# Minibinder replacements against the mouse PI3K-C2γ C2 domain

The target was the PI3K-type C2 domain of mouse phosphatidylinositol 3-kinase C2 domain-containing subunit gamma.

Target sequence: LQSHLSFTVCSLHNVPETWAHSYKAFSFSCWLTYAGKKLCQVKSCRPLPVTKSFSLLVNWNEIINFPLEIKSLPRESMLVIKLFGIDSATHSTNLLAWTCLPLFPRQESVLGSRLFSVTLQSEPPIEMIAPGVWDGSQPSPLTLQIDFP

Starting minibinder, 80 residues: MRFNLTDDMTDREMIAYAATLPPDAAGFVLNLLNNPGKHSEREYLAKTAELKAQLPEHAEFFDVLAKAVRRKKRELRAAQ

The site on the target combined strand residues (Cys10, Ser11, His13, Leu57, Thr143, Gln145), loop residues (Asn14, Ser53, Phe54, Ser55, Leu115, Ser140, Pro141) and the helical Glu17. All structures and effects on binding were computational predictions, not measurements.

Every replacement was in the binder, and each mutant was built on the running best. At first this was the starting design, which could not be placed confidently on the target.

## 1. Ala19 to Leu

Ala19, in helix 1, had no assignable contacts. Where Leu replaced it, predicted affinity stayed equally poor. The larger hydrophobic side chain produced no reliable pose, and the starting design was retained.

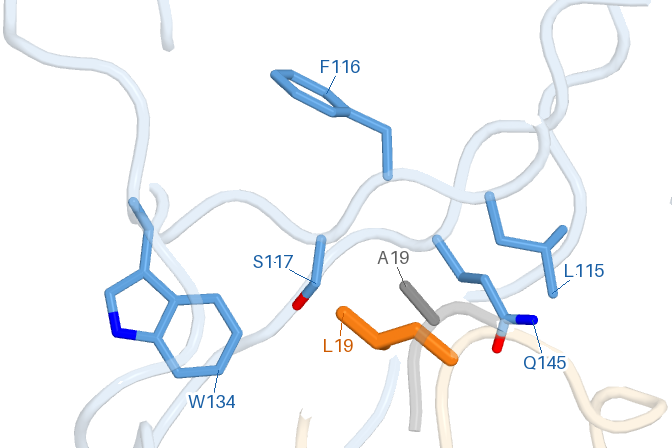
Ala19 (gray) to Leu (orange), with target residues including Leu115, Phe116 and Trp134 in blue. Throughout, dashed lines are the polar contacts of just the one model drawn; the text counts only contacts that most of the models share.

## 2. Ala19 to Ile

The same alanine became the β-branched Ile. Modelled with the target, this variant seemed just as poor a binder. Its placement remained uncertain, and it was dropped.

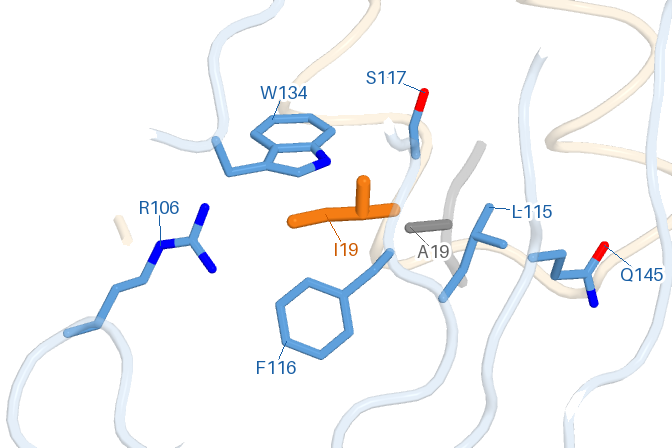
Ala19 to Ile, with target Arg106, Leu115, Phe116 and Trp134.

## 3. Ala19 to Val

Ala19 was exchanged for Val, a shorter branched residue. The variant was predicted to bind as poorly as the running best. No dependable interface emerged, so Ala19 stayed.

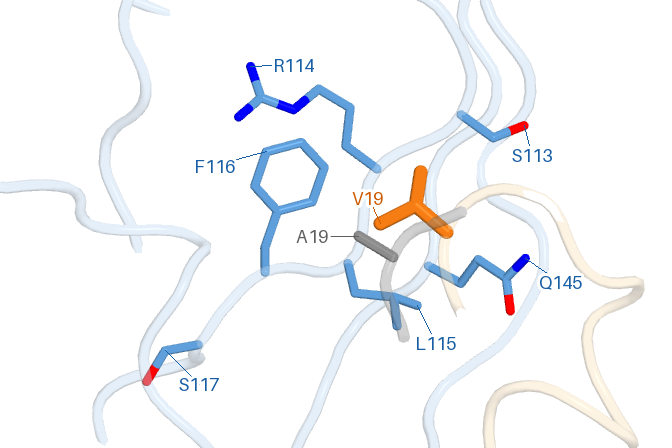
Ala19 to Val, with target Ser113, Arg114, Leu115 and Phe116.

## 4. Thr20 to Glu

Thr20, also in helix 1 and without a known partner, became Glu. With this replacement, computed affinity remained just as low. The added negative charge did not settle the binder on the target and was not kept.

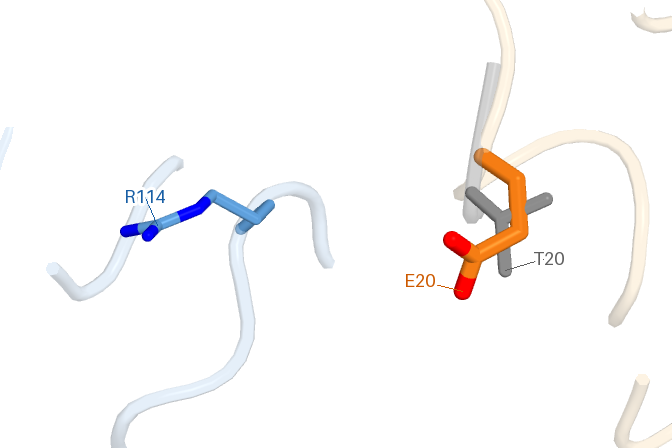
Thr20 to Glu, with target Arg114.

## 5. Ala19 to Gln

Ala19 was replaced by the polar, uncharged Gln. In the modelled complex, the variant seemed little different as a binder. It still lacked a trustworthy pose and was dropped. Neither polar nor hydrophobic replacements had helped, suggesting that position 19 was not the limitation.

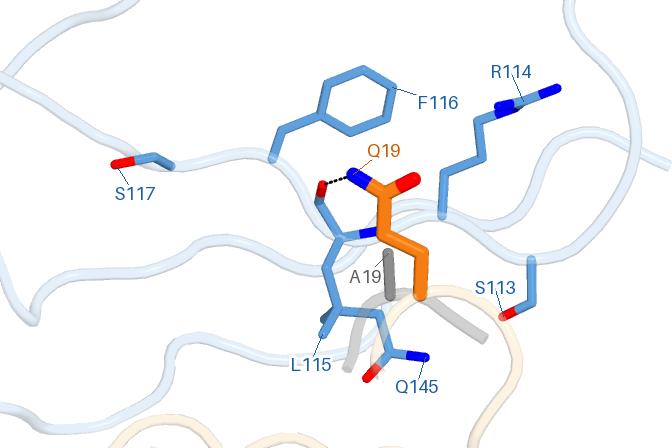
Ala19 to Gln, with target Ser113, Leu115, Ser117 and Gln145.

## 6. Asp24 to Glu and Asn35 to Met

Asp24 sat in helix 2 and Asn35 in the following loop, neither with defined contacts. The variant carrying Glu24 and Met35 was predicted to bind more strongly and became the running best.

A confident pose appeared, with Glu24 against target Ser53 and Met35 against target Pro141. The flexible, nonpolar methionine plausibly suited the proline ring, while glutamate offered more reach than aspartate. This mutant alone could not separate their contributions.

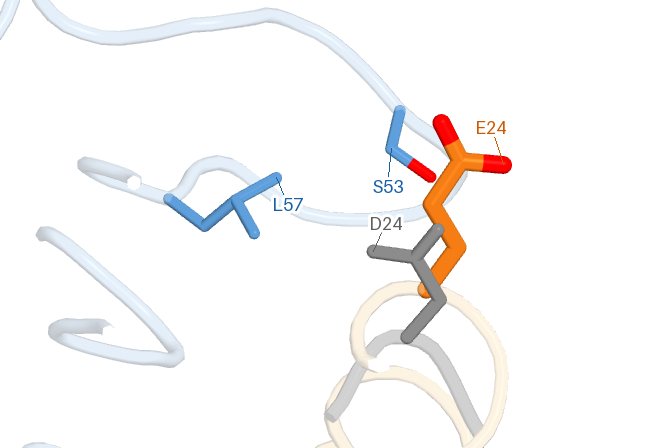
Asp24 to Glu, with target Ser53 and Leu57.

## 7. Gly27 to Ser and His39 to Met

Gly27 in helix 2 grazed target His13, Asn14 and Ser55, while the loop residue His39 rested on target Phe54. Where Ser27 and Met39 were introduced, predicted affinity slipped, and both were discarded.

The pose became unreliable. Crowding at position 27 or loss of a ring-to-ring contact at position 39 could have been responsible.

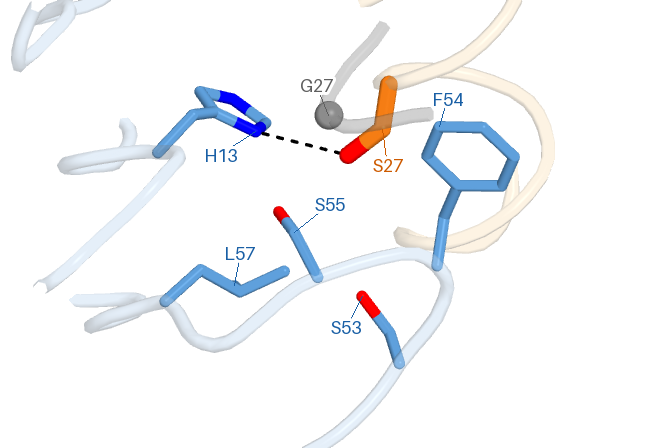
Gly27 to Ser, with target His13, Phe54 and Ser55.

## 8. Asn34 to Met

Asn34, at the end of helix 2, lay against target Pro141. The Met34 variant, modelled with the target, seemed a far stronger binder and became the running best.

Met34 met the same proline, alongside binder Met35. A closer fit around the ring was possible, but the unchanged partner did not explain so large a gain.

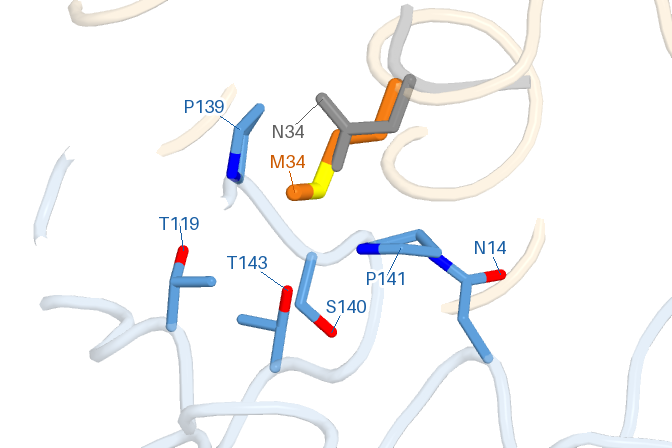
Asn34 to Met, with target Asn14, Ser140, Pro141 and Thr143.

## 9. Met1 to Gln and Met34 to Asp

The N-terminal Met1 had no persistent target contact, whereas Met34 leaned on target Pro141. The variant with Gln1 and Asp34 was expected to bind about as strongly, leaving the running best unchanged.

Gln1 found no stable partner, and Asp34 only brushed target Asn14, Pro141 and Thr143. Binder Ala19 gained contact with target Ser113, while binder Asn31 lost target Phe54. Tolerance of a charged residue argued against hydrophobicity alone as the reason Met34 had outperformed Asn.

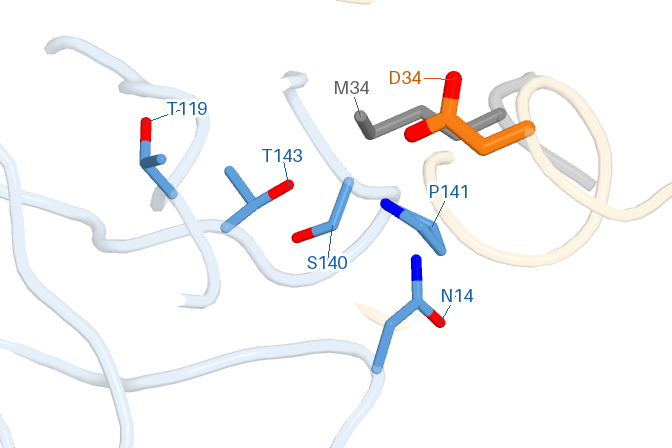
Met34 to Asp, with target Asn14, Pro141 and Thr143.

## 10. Met34 to Asn and Met35 to Asn

Both methionines contacted target Pro141, and Met35 also reached target Asn14. Where both reverted to Asn, computed affinity fell sharply, so the methionines stayed.

No reliable pose survived. This mutant differed from mutant 6 only at position 35, implying that Met35 had been needed for that pose and that Glu24 alone was insufficient.

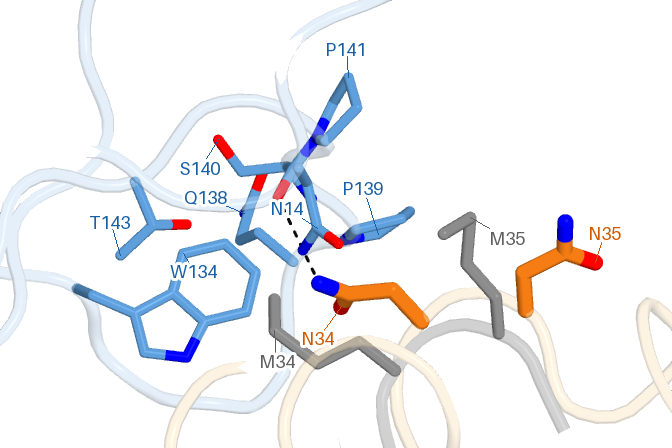
Met34 to Asn and Met35 to Asn, with target Asn14, Ser140 and Pro141.

## 11. Pro23 to Leu and Phe28 to Val

In helix 2, Pro23 touched target Asn59 and Phe28 lay against target Phe54. Modelled in complex, the variant with Leu23 and Val28 seemed a weaker binder and was not kept.

Leu23 added target Ser11 and His13 as partners, and Val28 still met target Phe54. Binder Ala19 reached target Ser113, and binder His39 hydrogen-bonded to the Phe54 backbone, but binder Glu24 and Asn31 lost target Ser53 and Phe54, respectively. Removing the aromatic ring may have outweighed the gains, although neither replacement was tested alone.

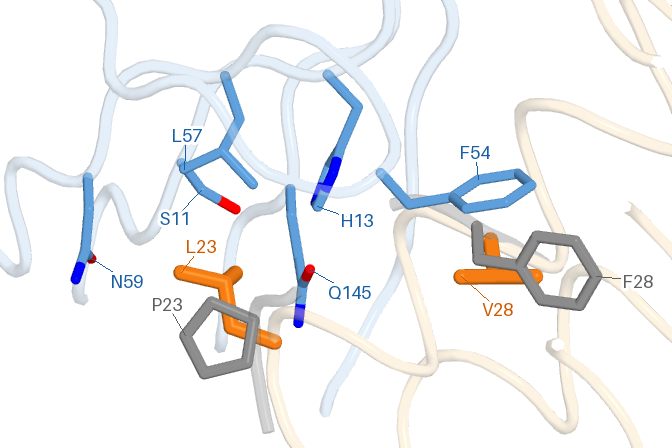
Pro23 to Leu and Phe28 to Val, with target Ser11, His13, Phe54 and Asn59.

## 12. Gly27 to His and Met34 to Val

Gly27 skimmed target His13, Asn14 and Ser55, and Met34 sat on target Pro141. The variant with His27 and Val34 was predicted to bind far less strongly and was discarded.

The binder could no longer be placed confidently. Histidine may have been too bulky where the helix approached the target, or the short, β-branched valine may have suited the helix end poorly.

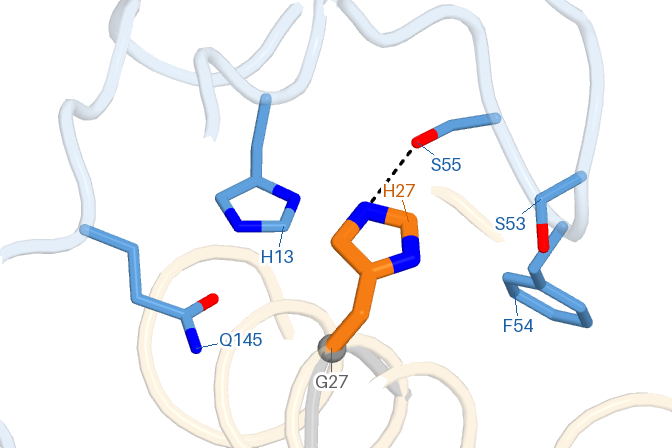
Gly27 to His, with the old binder overlaid on the new pose beside target His13, Phe54 and Ser55.

## 13. Met34 to Asn and Met35 to Glu

The methionines on target Pro141 became Asn34 and Glu35. With these replacements, predicted affinity dropped steeply, and the running best stood.

The pose was again uncertain. Since Asn34 had allowed a confident pose in mutant 6, the likely cause was a carboxylate at position 35, poorly matched to the nonpolar proline ring.

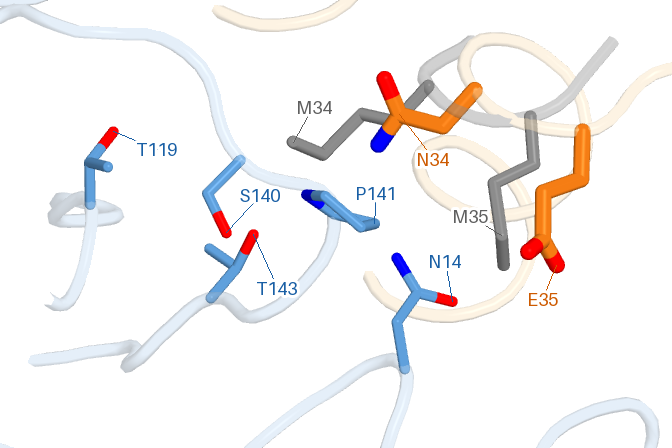
Met34 to Asn and Met35 to Glu, with target Asn14, Pro141 and Thr143.

## 14. Asn31 to Glu

Asn31 in helix 2 hydrogen-bonded to target Asn14 and contacted target Phe54 and Ser55. The modelled Glu31 variant seemed about equal as a binder and was not adopted.

Glu31 kept only Ser55, while binder Arg12 and Ala19 picked up target Gly136 and Ser113, respectively. Either the hydrogen bond contributed little or the new contacts compensated.

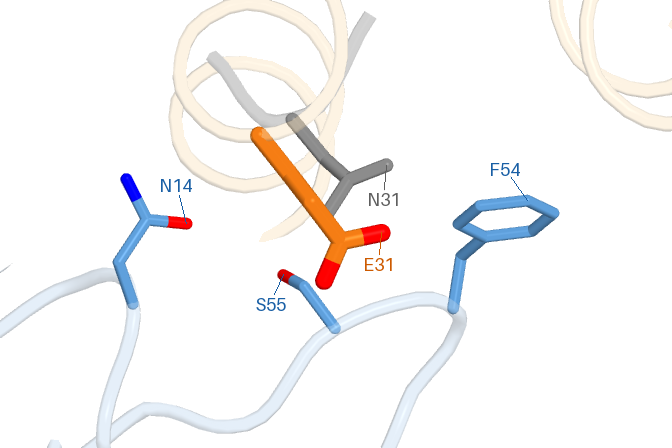
Asn31 to Glu, with target Asn14, Phe54 and Ser55.

## 15. Glu24 to Asp

Glu24, which rested on target Ser53, reverted to Asp. The variant was expected to bind less strongly, so Glu24 stayed.

Asp24 still touched Ser53. Binder Pro23 and Asn31 lost target Asn59 and Phe54, respectively, while binder Ala19 gained target Ser113. With charge unchanged, glutamate's extra length or greater helix preference probably helped seat helix 2.

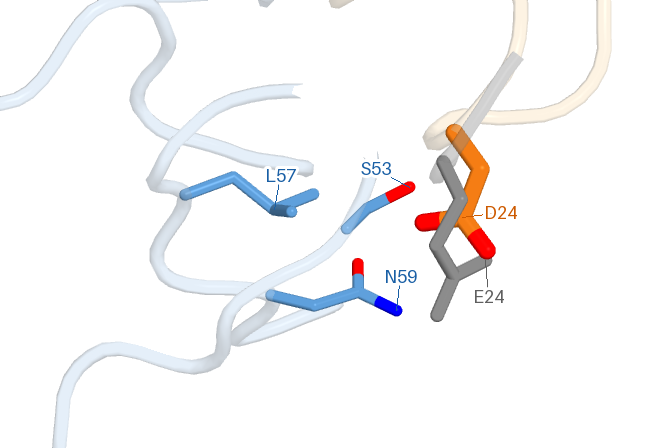
Glu24 to Asp, with target Ser53, Leu57 and Asn59.

## 16. Met34 to Asn and Met35 to Phe

The methionine pair against target Pro141 became Asn34 and Phe35. Where these replacements were made, computed affinity fell a long way, and neither was kept.

Unlike mutant 6, which had Met35 beside Asn34, this mutant had no dependable pose. Hydrophobicity at position 35 was apparently insufficient, perhaps because a rigid ring could not fit where methionine did.

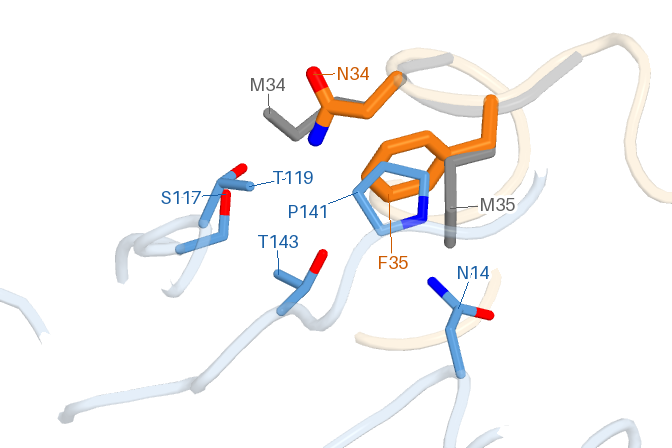
Met34 to Asn and Met35 to Phe, with the old binder overlaid on the new pose beside target Asn14, Pro141 and Thr143.

## 17. Pro23 to Ile

Pro23, at the start of helix 2, contacted target Asn59. The Ile23 variant was predicted to bind more strongly and became the running best.

Ile23 lay against target Ser11 instead. Its branched hydrocarbon side chain plausibly filled the space above that small strand residue better than the compact proline had.

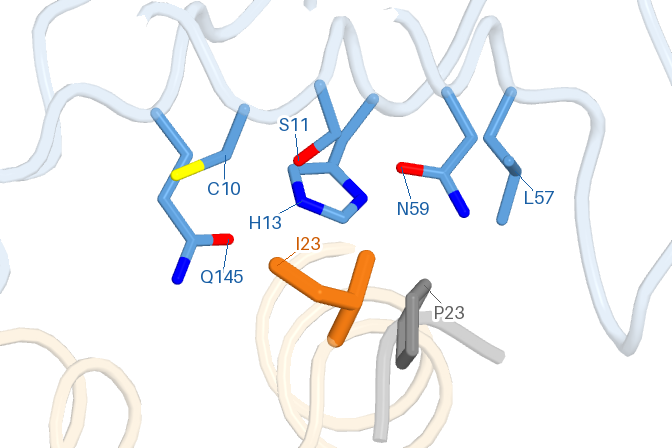
Pro23 to Ile, with target Ser11, His13, Leu57 and Asn59.

## 18. Gly27 to Ser

Gly27 made only glancing contact with target His13 and Ser55. The Ser27 variant, modelled with the target, seemed much the same as a binder, so Gly27 stayed.

Ser27 hydrogen-bonded to both residues and pressed against His13. Binder Met1 reached target Arg114 and binder Arg12 formed a salt bridge with target Glu108, but binder Glu24 lost target Ser53. The new polar bonds may only have repaid the cost of displacing water. Serine's tolerance here pointed to His39 to Met as the liability in mutant 7, although the backgrounds differed.

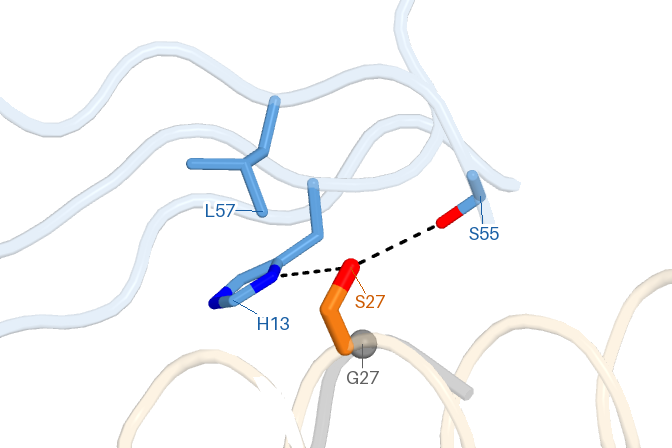
Gly27 to Ser, with target His13, Ser55 and Leu57.

## The resulting design

The best design overall was mutant 17: MRFNLTDDMTDREMIAYAATLPIEAAGFVLNLLMMPGKHSEREYLAKTAELKAQLPEHAEFFDVLAKAVRRKKRELRAAQ

It carried Pro23 to Ile, Asp24 to Glu, Asn34 to Met and Asn35 to Met. Its interface was confidently modelled, and its predicted binding was far better than that of the starting design.

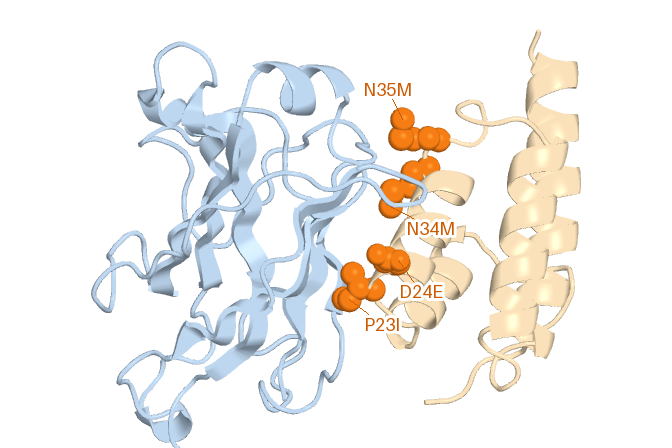
The final complex, with the target pale blue, the binder pale orange and side chains differing from the start as orange spheres.

## What the target favored

The predictions favored an interface carried by binder helix 2 and the following loop. At one end, they preferred a branched, nonpolar Ile23 over target Ser11, and Glu24 rather than the shorter Asp beside target Ser53. At the other, they preferred a flexible, nonpolar Met35 against target Asn14 and Pro141. Met34 was much better than Asn, although Asp was tolerated in a double mutant.

Target Phe54 was surrounded by binder Phe28, His39, Tyr44 and Lys47, suggesting a preference for a largely aromatic pocket. Binder Leu30 lay against target His13 and Thr143, and both its backbone and binder Asn31 hydrogen-bonded to target Asn14. Binder Lys38 formed a salt bridge with target Glu17. Of these binder residues, only Asn31 was replaced alone, and it tolerated Glu.

The predictions disfavored Asn, Glu or Phe at position 35, each tested beside Asn34. Paired replacements also cautioned, less firmly, against removing the rings at positions 28 and 39 or putting a bulky residue at position 27, where Gly and Ser both fitted.